Designing a nanobody against an Aureispira lipoprotein

A histidine, set in a helix among leucine, valine and isoleucine side chains, is the most distinctive residue of this site. It belongs to a lipoprotein from an unclassified Aureispira, and our sequence may be just one domain of that protein. The binder is a nanobody. All structures here are computed, and the effects on binding are estimates that no experiment has tested.

Target: MFKSIKTRKRFLIGILSLFTIISCTNTNSDSKPCKYKPPVAIFEGIDRFSNHSFEVTGQDAVERVFIPKMNMTIELYQSGCDFLQQEYRILLEEAYPLNTPAEVCALHISNIFLILAGEAPEKLGLFQQWAAAIQAAAKSFKYNEKILLKGTAIHAQIDKTHQTESAMLSIIFSQ

Starting nanobody: QVQLQESGGGLVQAGGSLRLSCAASGNISSIFDRGWYRQAPGKEREFVAAIFELGPTSYADSVKGRFTISRDNAKNTVYLQMNSLKPEDTAVYYCASEFFSYWGQGTQVTVSS

Backbone model:
């Protein structure tokens, strides 16, 4: 019987700690288990946000939340068996104009993360450190290419926003 | 609730210069980044330049080295200095806020050969 695990731990080390919410390397009782525990919800229990949902299938999870202040929906796709990955999909009202550089998308994502940290500092305060890391790396982003965030073991990738019919920013963090 | 107004467009010969202004008014306590976009007839709107709250700037490859974006926070105004203009720069130029919640009405730039 699979059960959602609520996040109670805070990252103590900035960028390297983003995955710590799901990254404790505990073995479960299964003799062939994943290296990592299943993902846990990040946006749960934040009164300022609405339409929260969190669904786990095996070692994968989809979390959704609406942020009224920004009129935005965030979808978070997590996977955590032997490799940790988080994909943030930020749904917007308008697609980005043609030839918008990945740097501009990165800086806009950094601003969104700063807003998240400010709206729920007790639960999302570590997003301020992620925002700073993305901002520092902004000129290194090229669409659909992984980059190593300086001083971390975390790769980041921004996919091109014209991949869907609706406006979407996507950033993928991976180990 | 926020209004963006462009000015400074016009007709100019190739090789010439223009300076566009984007003044913001209304409830402008936003810390939104501002950018310049352009649309030529029959083409999609495209990115030109952006300036961010903390100072970074970004440019489309087609204008890098020729255009400079800047701001005057006291006047809530963003500028686009356009040098070495080419006929290919002919378009309506728009100012927009971050995430495109607000657009100006546009200013025409026409570069004659």
């Amino acid at each position: 019987m699979f059960k959602s695990i609520k996040t109670r731990k805070r990252f103590l080390i900035g960028i390297l700690s983003l995955f710590t919410i799901i990254s404790c390397t505990n073995t479960n009782s299964d003799s062939k288990p994943c290296k990592y525990k299943p993902p846990v919800a990040i946006f749960e229990g934040i009164d300022r946000f609405s339409n929260h949902s969190f669904e786990v299938t095996g070692q994968d999870a989809v979390e959704r939340v609406f942020i009224p202040k920004m009129n935005m929906t965030i979808e978070l796709y997590q996977s955590g068996c032997d490799f940790l990955q988080q994909e943030y999909r930020i749904l917007l009202e308008e697609a980005y104009p043609l030839n918008t550089p990945a740097e501009v998308c990165a800086l806009h994502i950094s601003n969104i993360f700063l807003i998240l940290a400010g709206e729920a500092p007790e639960k999302l305060g570590l997003f301020q450190q992620w925002a700073a890391a993305i901002q520092a790396a902004a000129k290194s982003f090229k669409y659909n290419e992984k980059i190593l965030l300086k001083g971390t073991a975390i790769h980041a990738q921004i996919d091109k926003t014209h991949q869907t019919e609706s406006a979407m920013l996507s950033i993928i963090f991976s180990q | 609730q926020v209004q963006l107004q462009e000015s400074g467009g016009g007709l100019v010969q190739a090789g010439g210069s223009l300076r566009l202004s984007c003044a913001a008014s209304g409830n402008i306590s936003s810390i939104f980044d501002r950018g310049w976009y352009r649309q030529a007839p029959g083409k999609e709107r495209e990115f030109v330049a952006a300036i961010f709250e903390l100072g970074p700037t970004s440019y489309a490859d087609s204008v890098k080295g020729r255009f400079t974006i800047s701001r005057d926070n006291a006047k809530n105004t963003v500028y686009l200095q356009m040098n070495s203009l080419k006929p290919e720069d002919t378009a309506v130029y728009y100012c927009a806020s971050e995430f495109f919640s607000y657009w100006g009405q546009g200013t025409q730039v026409t570069v004659s050969s």

Numbering runs sequentially along each chain, not by an antibody scheme. The histidine is the target's His108, touched at the outset by binder Phe52 in the CDR2 loop and by Glu98 and Phe99 in CDR3. Each mutant is built on the running best and compared with it.

(1) With arginine in place of Pro56 and valine in place of Ser58, both in CDR2, the binder is predicted to bind much more tightly. Proline only grazes target Leu107 and Gln135, whereas arginine lies against Leu107 and hydrogen-bonds to the backbone of Gln135. Valine trades serine's hydrogen bond to target Glu103 for packing against Glu103 and Val104. Better cover of the helix's nonpolar surface is a plausible reason, though we cannot divide the credit. This mutant becomes the running best.

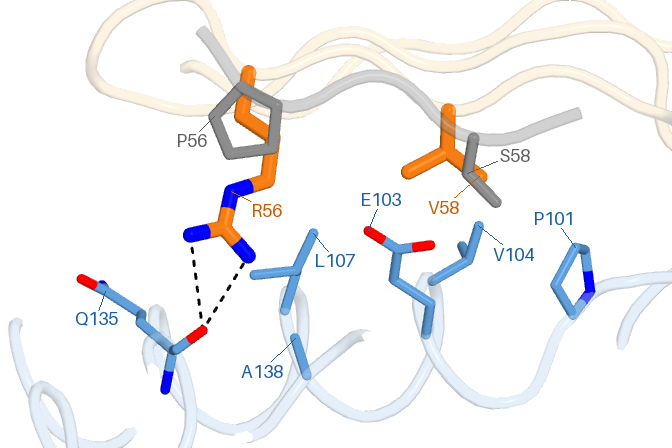
Arginine in place of Pro56 and valine in place of Ser58 near target Glu103, Val104, Leu107 and Gln135, with old side chains gray, new ones orange and target residues blue. Each close-up shows one of several predicted models, with close polar atoms joined by dashes; the description keeps to bonds found in a majority of the models.

(2) Tryptophan in place of Ser30 in CDR1, with histidine in place of Glu98, leaves the modelled interaction about the same. Serine hardly reaches target Lys69, while tryptophan rests on Lys69 and Met70. Residue 98 exchanges target His108 for Met70. Elsewhere, binder Asp33 loses its hydrogen bond to target Asn111 and the framework loses contacts with target Leu98, so gains and losses may cancel. Neither mutation is kept.

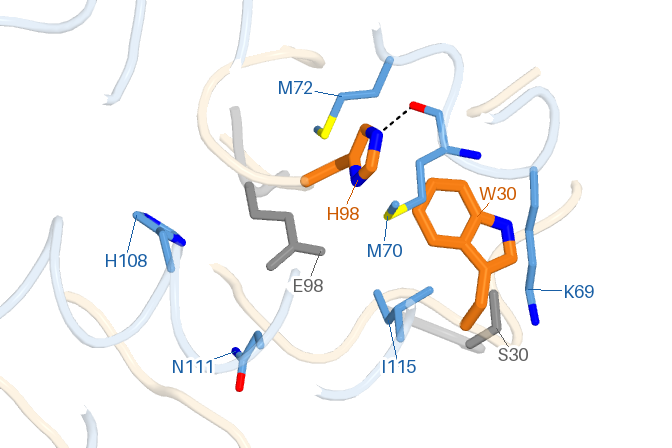
Tryptophan in place of Ser30 and histidine in place of Glu98, with target Lys69, Met70 and His108.

(3) Methionine in place of Glu53 in CDR2, together with leucine in place of Glu98, is expected to help. Glu53 only brushes target Asn111 and Leu114, and methionine finds no steady partner in this model. Leucine keeps the contact with target His108 and adds Tyr96 and Pro97, while binder Phe32 settles against target His108 and Ile112. A nonpolar side chain probably suits these rings better than a carboxylate, which is costly to take out of water. Both mutations enter the running best.

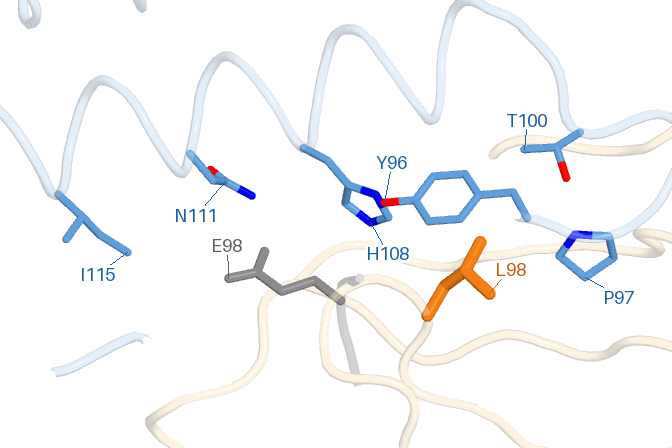
Leucine in place of Glu98, with target Tyr96, Pro97 and His108.

(4) The modelled interaction gets weaker with leucine in place of Phe32 in CDR1 and phenylalanine in place of Leu98. Residue 32 keeps target Asn111 and Ile115 but lets go of His108 and Ile112. The new ring at 98 touches His108 but no longer Tyr96 or Pro97. Both positions remain hydrophobic, which suggests that shape matters as well. The running best stands.

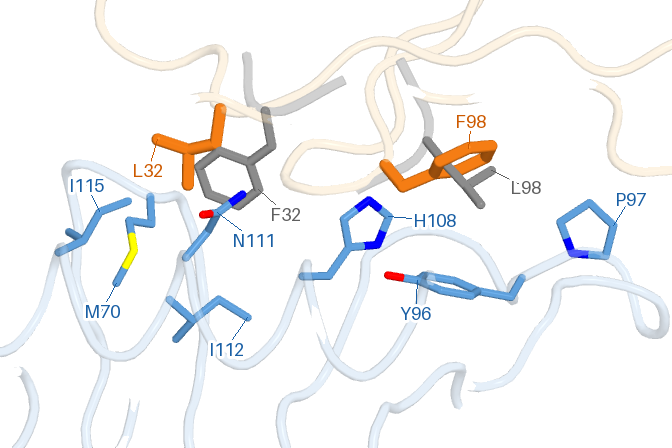
Leucine in place of Phe32 and phenylalanine in place of Leu98, with target Tyr96, Pro97, His108 and Ile112.

(5) Tyrosine in place of Phe52 and proline in place of Val58 are expected to hurt badly. Tyrosine stays on target Leu107 and His108 but exchanges Val104 for Asn111. Proline touches target Val104 and Leu107, giving up valine's contacts with Pro101 and Glu103, and binder Phe32 also loses packing. The added hydroxyl may fit poorly here, or proline may strain the backbone. We drop both.

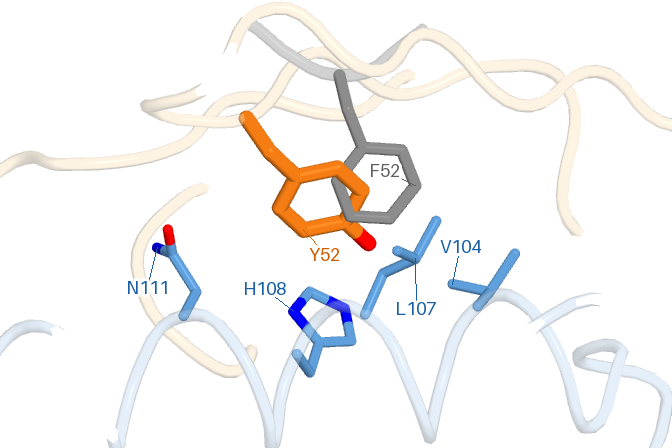
Tyrosine in place of Phe52, with target Val104, Leu107, His108 and Asn111.

(6) A mutant with tyrosine in place of Ser29 in CDR1 and glycine in place of Phe100 in CDR3 is predicted to bind more tightly. Serine has no lasting contact, but tyrosine lies against target Lys69, Met70 and Ile115 and hydrogen-bonds to Glu119. Its ring suits a nonpolar patch, and its hydroxyl a neighboring acid. Glycine gives up phenylalanine's contact with target Met70 and only skims Leu92, Glu93 and Glu94. The whole binder shifts, with its Phe32 losing contacts and its Asp33 regaining the bond to target Asn111, so the gain may reach beyond either side chain. This is the new running best.

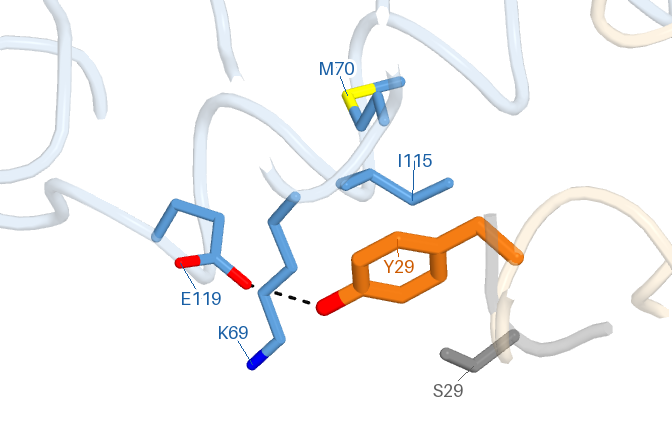
Tyrosine in place of Ser29 beside target Lys69, Met70, Ile115 and Glu119, with the old binder laid onto the new pose.

(7) With tryptophan in place of Tyr29 and glutamine in place of Met53, the modelled interaction gets much weaker. Tryptophan retains only target Lys69. Met53, which in the running best now packs against target Asn111, Leu114 and Ile115, gives way to a polar residue that scarcely meets the helix. Binder Arg56 also comes close to target Lys139, a like charge. Lost nonpolar packing is a likely cause, and neither mutation is retained.

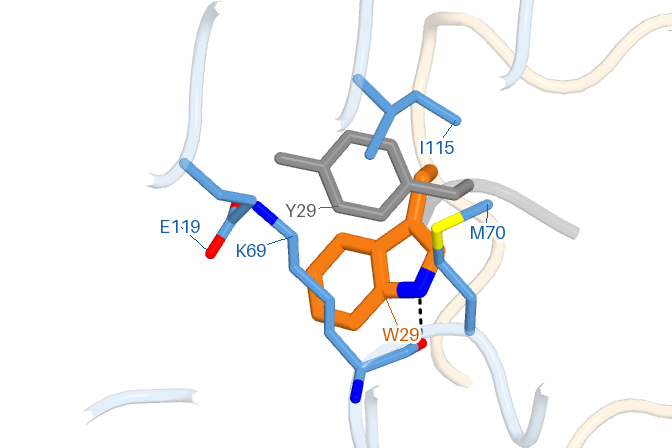
Tryptophan in place of Tyr29, with target Lys69, Met70, Ile115 and Glu119.

(8) Tryptophan in place of Tyr29, now paired with lysine in place of Gly100, makes little difference to predicted binding. This time tryptophan keeps target Lys69, Met70 and Ile115, though not the bond to Glu119. Lysine reaches further than glycine, forming a salt bridge with target Glu93 and a hydrogen bond to the backbone of Asn71. Either tryptophan is tolerable, pointing to glutamine as the trouble in mutant 7, or lysine compensates for it. The running best is unchanged.

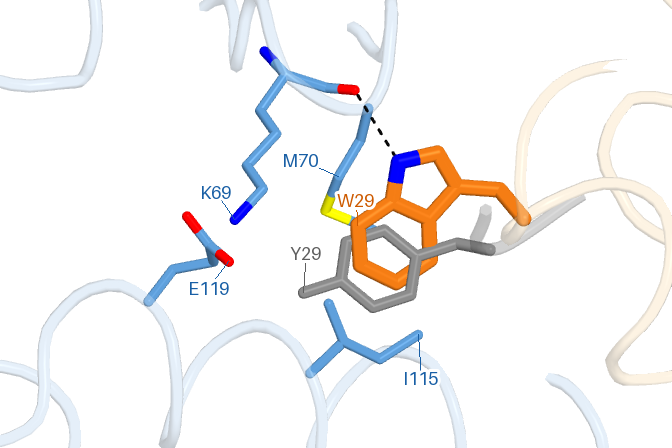
Tryptophan in place of Tyr29, shown against target Lys69, Met70, Ile115 and Glu119.

(9) Serine in place of Leu98, with lysine in place of Gly100, is predicted to bind far more weakly. Lysine again forms its salt bridge with target Glu93. Serine hydrogen-bonds to target His108 but loses leucine's packing on Tyr96, and binder Phe99 comes off His108. Since lysine also appears in the neutral mutant 8, suspicion falls on serine, which is probably too small and polar for this space. We keep neither mutation.

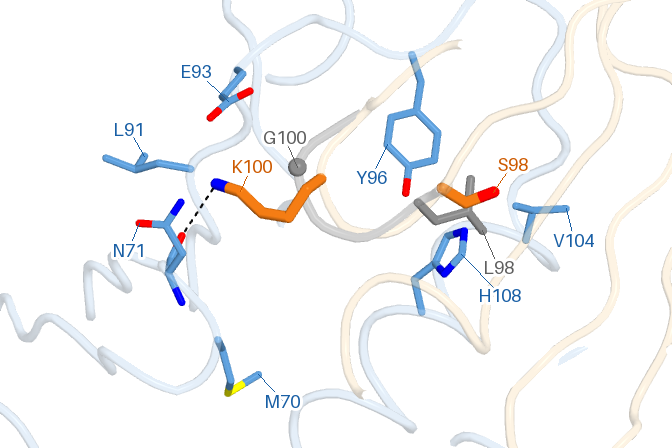
Serine in place of Leu98 and lysine in place of Gly100, with target Asn71, Glu93, Tyr96 and His108.

(10) Phenylalanine in place of Tyr29 and lysine in place of Phe52 are expected to hurt greatly. The model finds no reliable placement for the binder, so there are no new contacts to read. Chemically, phenylalanine lacks the hydroxyl that can bond to target Glu119, and lysine brings a charge to a position that faces target Val104, Leu107 and His108. Either could contribute, and both are discarded.

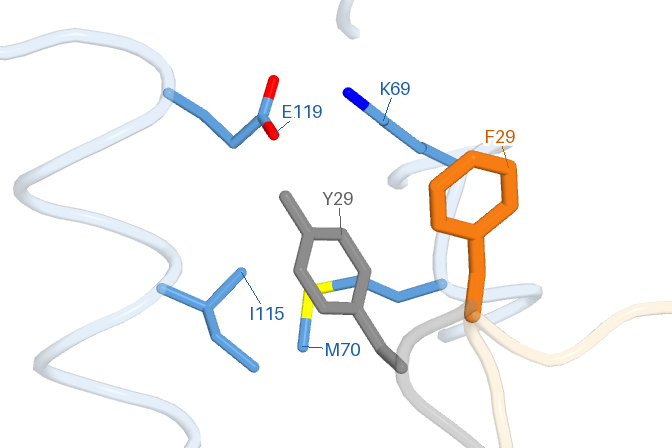
Phenylalanine in place of Tyr29, laid onto the earlier design's pose beside target Lys69, Met70, Ile115 and Glu119.

(11) The modelled interaction holds roughly steady with tyrosine in place of Phe99 and phenylalanine in place of Ser101, both in CDR3. Tyrosine keeps target His108 and Ile115 but leaves Met70 and Met72. Phenylalanine stays against target Glu94 and Tyr96 and adds Pro97, at the cost of serine's hydrogen bond to the Glu94 backbone. These look like offsetting trades, and the running best remains.

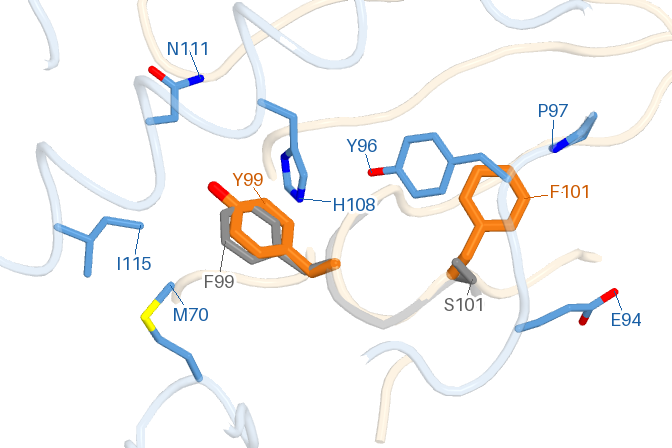
Tyrosine in place of Phe99 and phenylalanine in place of Ser101, with target Met70, Glu94, Tyr96, Pro97, His108 and Ile115.

(12) With lysine in place of Asn27 in CDR1 and isoleucine in place of Val58, the binder is predicted to bind much more weakly. Asparagine's hydrogen bond to the backbone of target Lys69 disappears, and the new lysine finds no stable contact, perhaps because the two positive charges repel. Isoleucine keeps target Glu103 and Val104 and adds Leu107, so its contacts offer no explanation. Neither mutation goes forward.

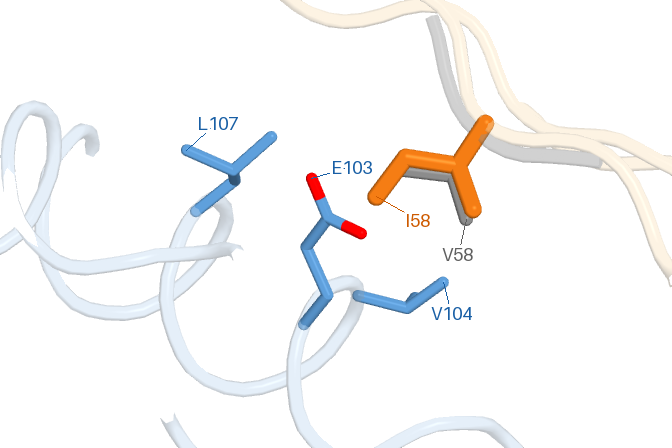
Isoleucine in place of Val58, with target Glu103, Val104 and Leu107.

(13) Isoleucine in place of Phe52, alongside tyrosine in place of Leu54 in CDR2, is expected to hurt. Tyrosine rests on target Leu114 as leucine does. Isoleucine holds only target Leu107, losing Val104 and His108, although binder Ala50 picks up Val104. The broad phenyl ring seems to span this helix better than a branched chain can. The running best stays.

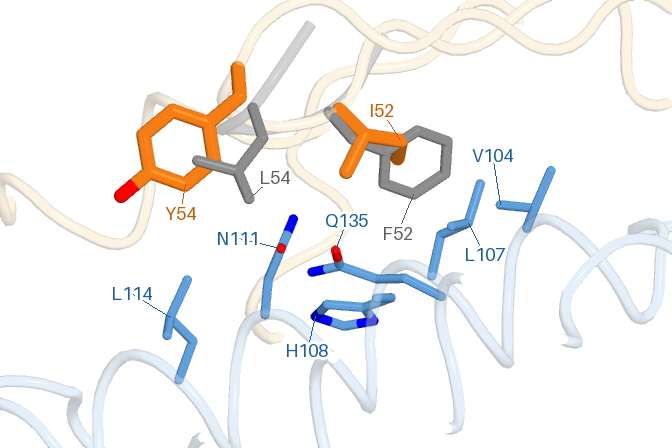
Isoleucine in place of Phe52 and tyrosine in place of Leu54, with target Val104, Leu107, His108 and Leu114.

(14) Threonine in place of Asn27 and tyrosine in place of Phe52 make the modelled interaction far weaker. No trustworthy pose emerges, so contacts cannot explain the loss. Threonine may be too short for asparagine's bond to the target Lys69 backbone, and tyrosine at 52 also accompanies the large loss in mutant 5. Both mutations are set aside.

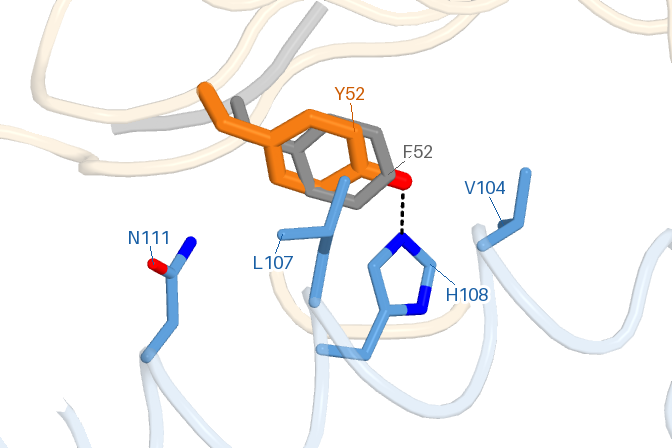
Tyrosine in place of Phe52, shown with target Val104, Leu107, His108 and Asn111.

(15) Valine in place of Tyr29, with phenylalanine in place of Val58, is expected to hurt severely. Valine only grazes target Lys69, giving up Met70, Ile115 and the bond to Glu119. Phenylalanine touches target Glu103 and Val104 as before, but the binder shifts, and its Met53 loses target Ile115. Too little bulk at 29 or too much at 58 could be responsible. Neither is kept.

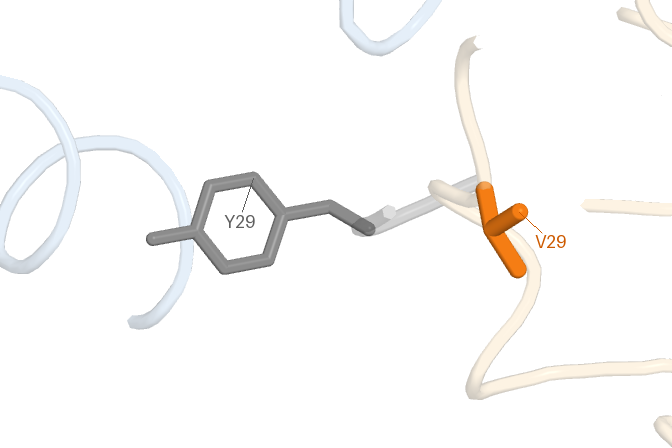
Valine in place of Tyr29, with the old binder laid onto the new pose and no target residue near enough to draw.

The best design overall is mutant 6, which carries Tyr29, Met53, Arg56, Val58, Leu98 and Gly100. It is predicted to bind much more tightly than the starting nanobody, and its interface is modelled with confidence.

Final nanobody: QVQLQESGGGLVQAGGSLRLSCAASGNIYSIFDRGWYRQAPGKEREFVAAIFMLGRTVYADSVKGRFTISRDNAKNTVYLQMNSLKPEDTAVYYCASLFGSYWGQGTQVTVSS

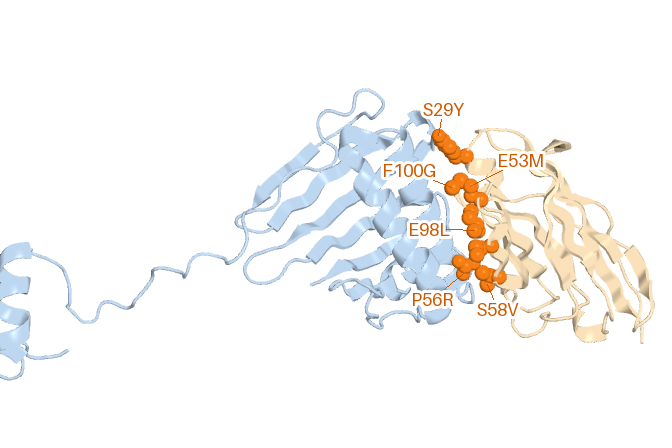
The whole final complex, with the target pale blue, the binder pale orange and the side chains that differ from the start as orange spheres.

What does this target want? The predictions favor a close nonpolar cover around its His108, supplied by binder Phe52, Leu98 and Phe99, with Asp33 hydrogen-bonding to target His108 and Asn111. Along the same helix, they favor a compact valine at binder position 58 against target Glu103 and Val104, arginine at 56 reaching across Leu107 to the Gln135 backbone, and methionine at 53 against Leu114 and Ile115. In CDR1, they favor a large aromatic at 29, preferably tyrosine with its bond to target Glu119, and asparagine at 27. The framework contributes too, with binder Tyr37, Arg45 and Trp103 resting on target Pro97, while positions 99 to 101 appear to allow some variation.

The predictions argue against replacing binder Phe52 or Asn27, putting serine or phenylalanine at 98 or glutamine at 53, shrinking residue 29, and using proline or a larger side chain at 58. Because every mutation is tested with a partner, these preferences remain inferences from pairs.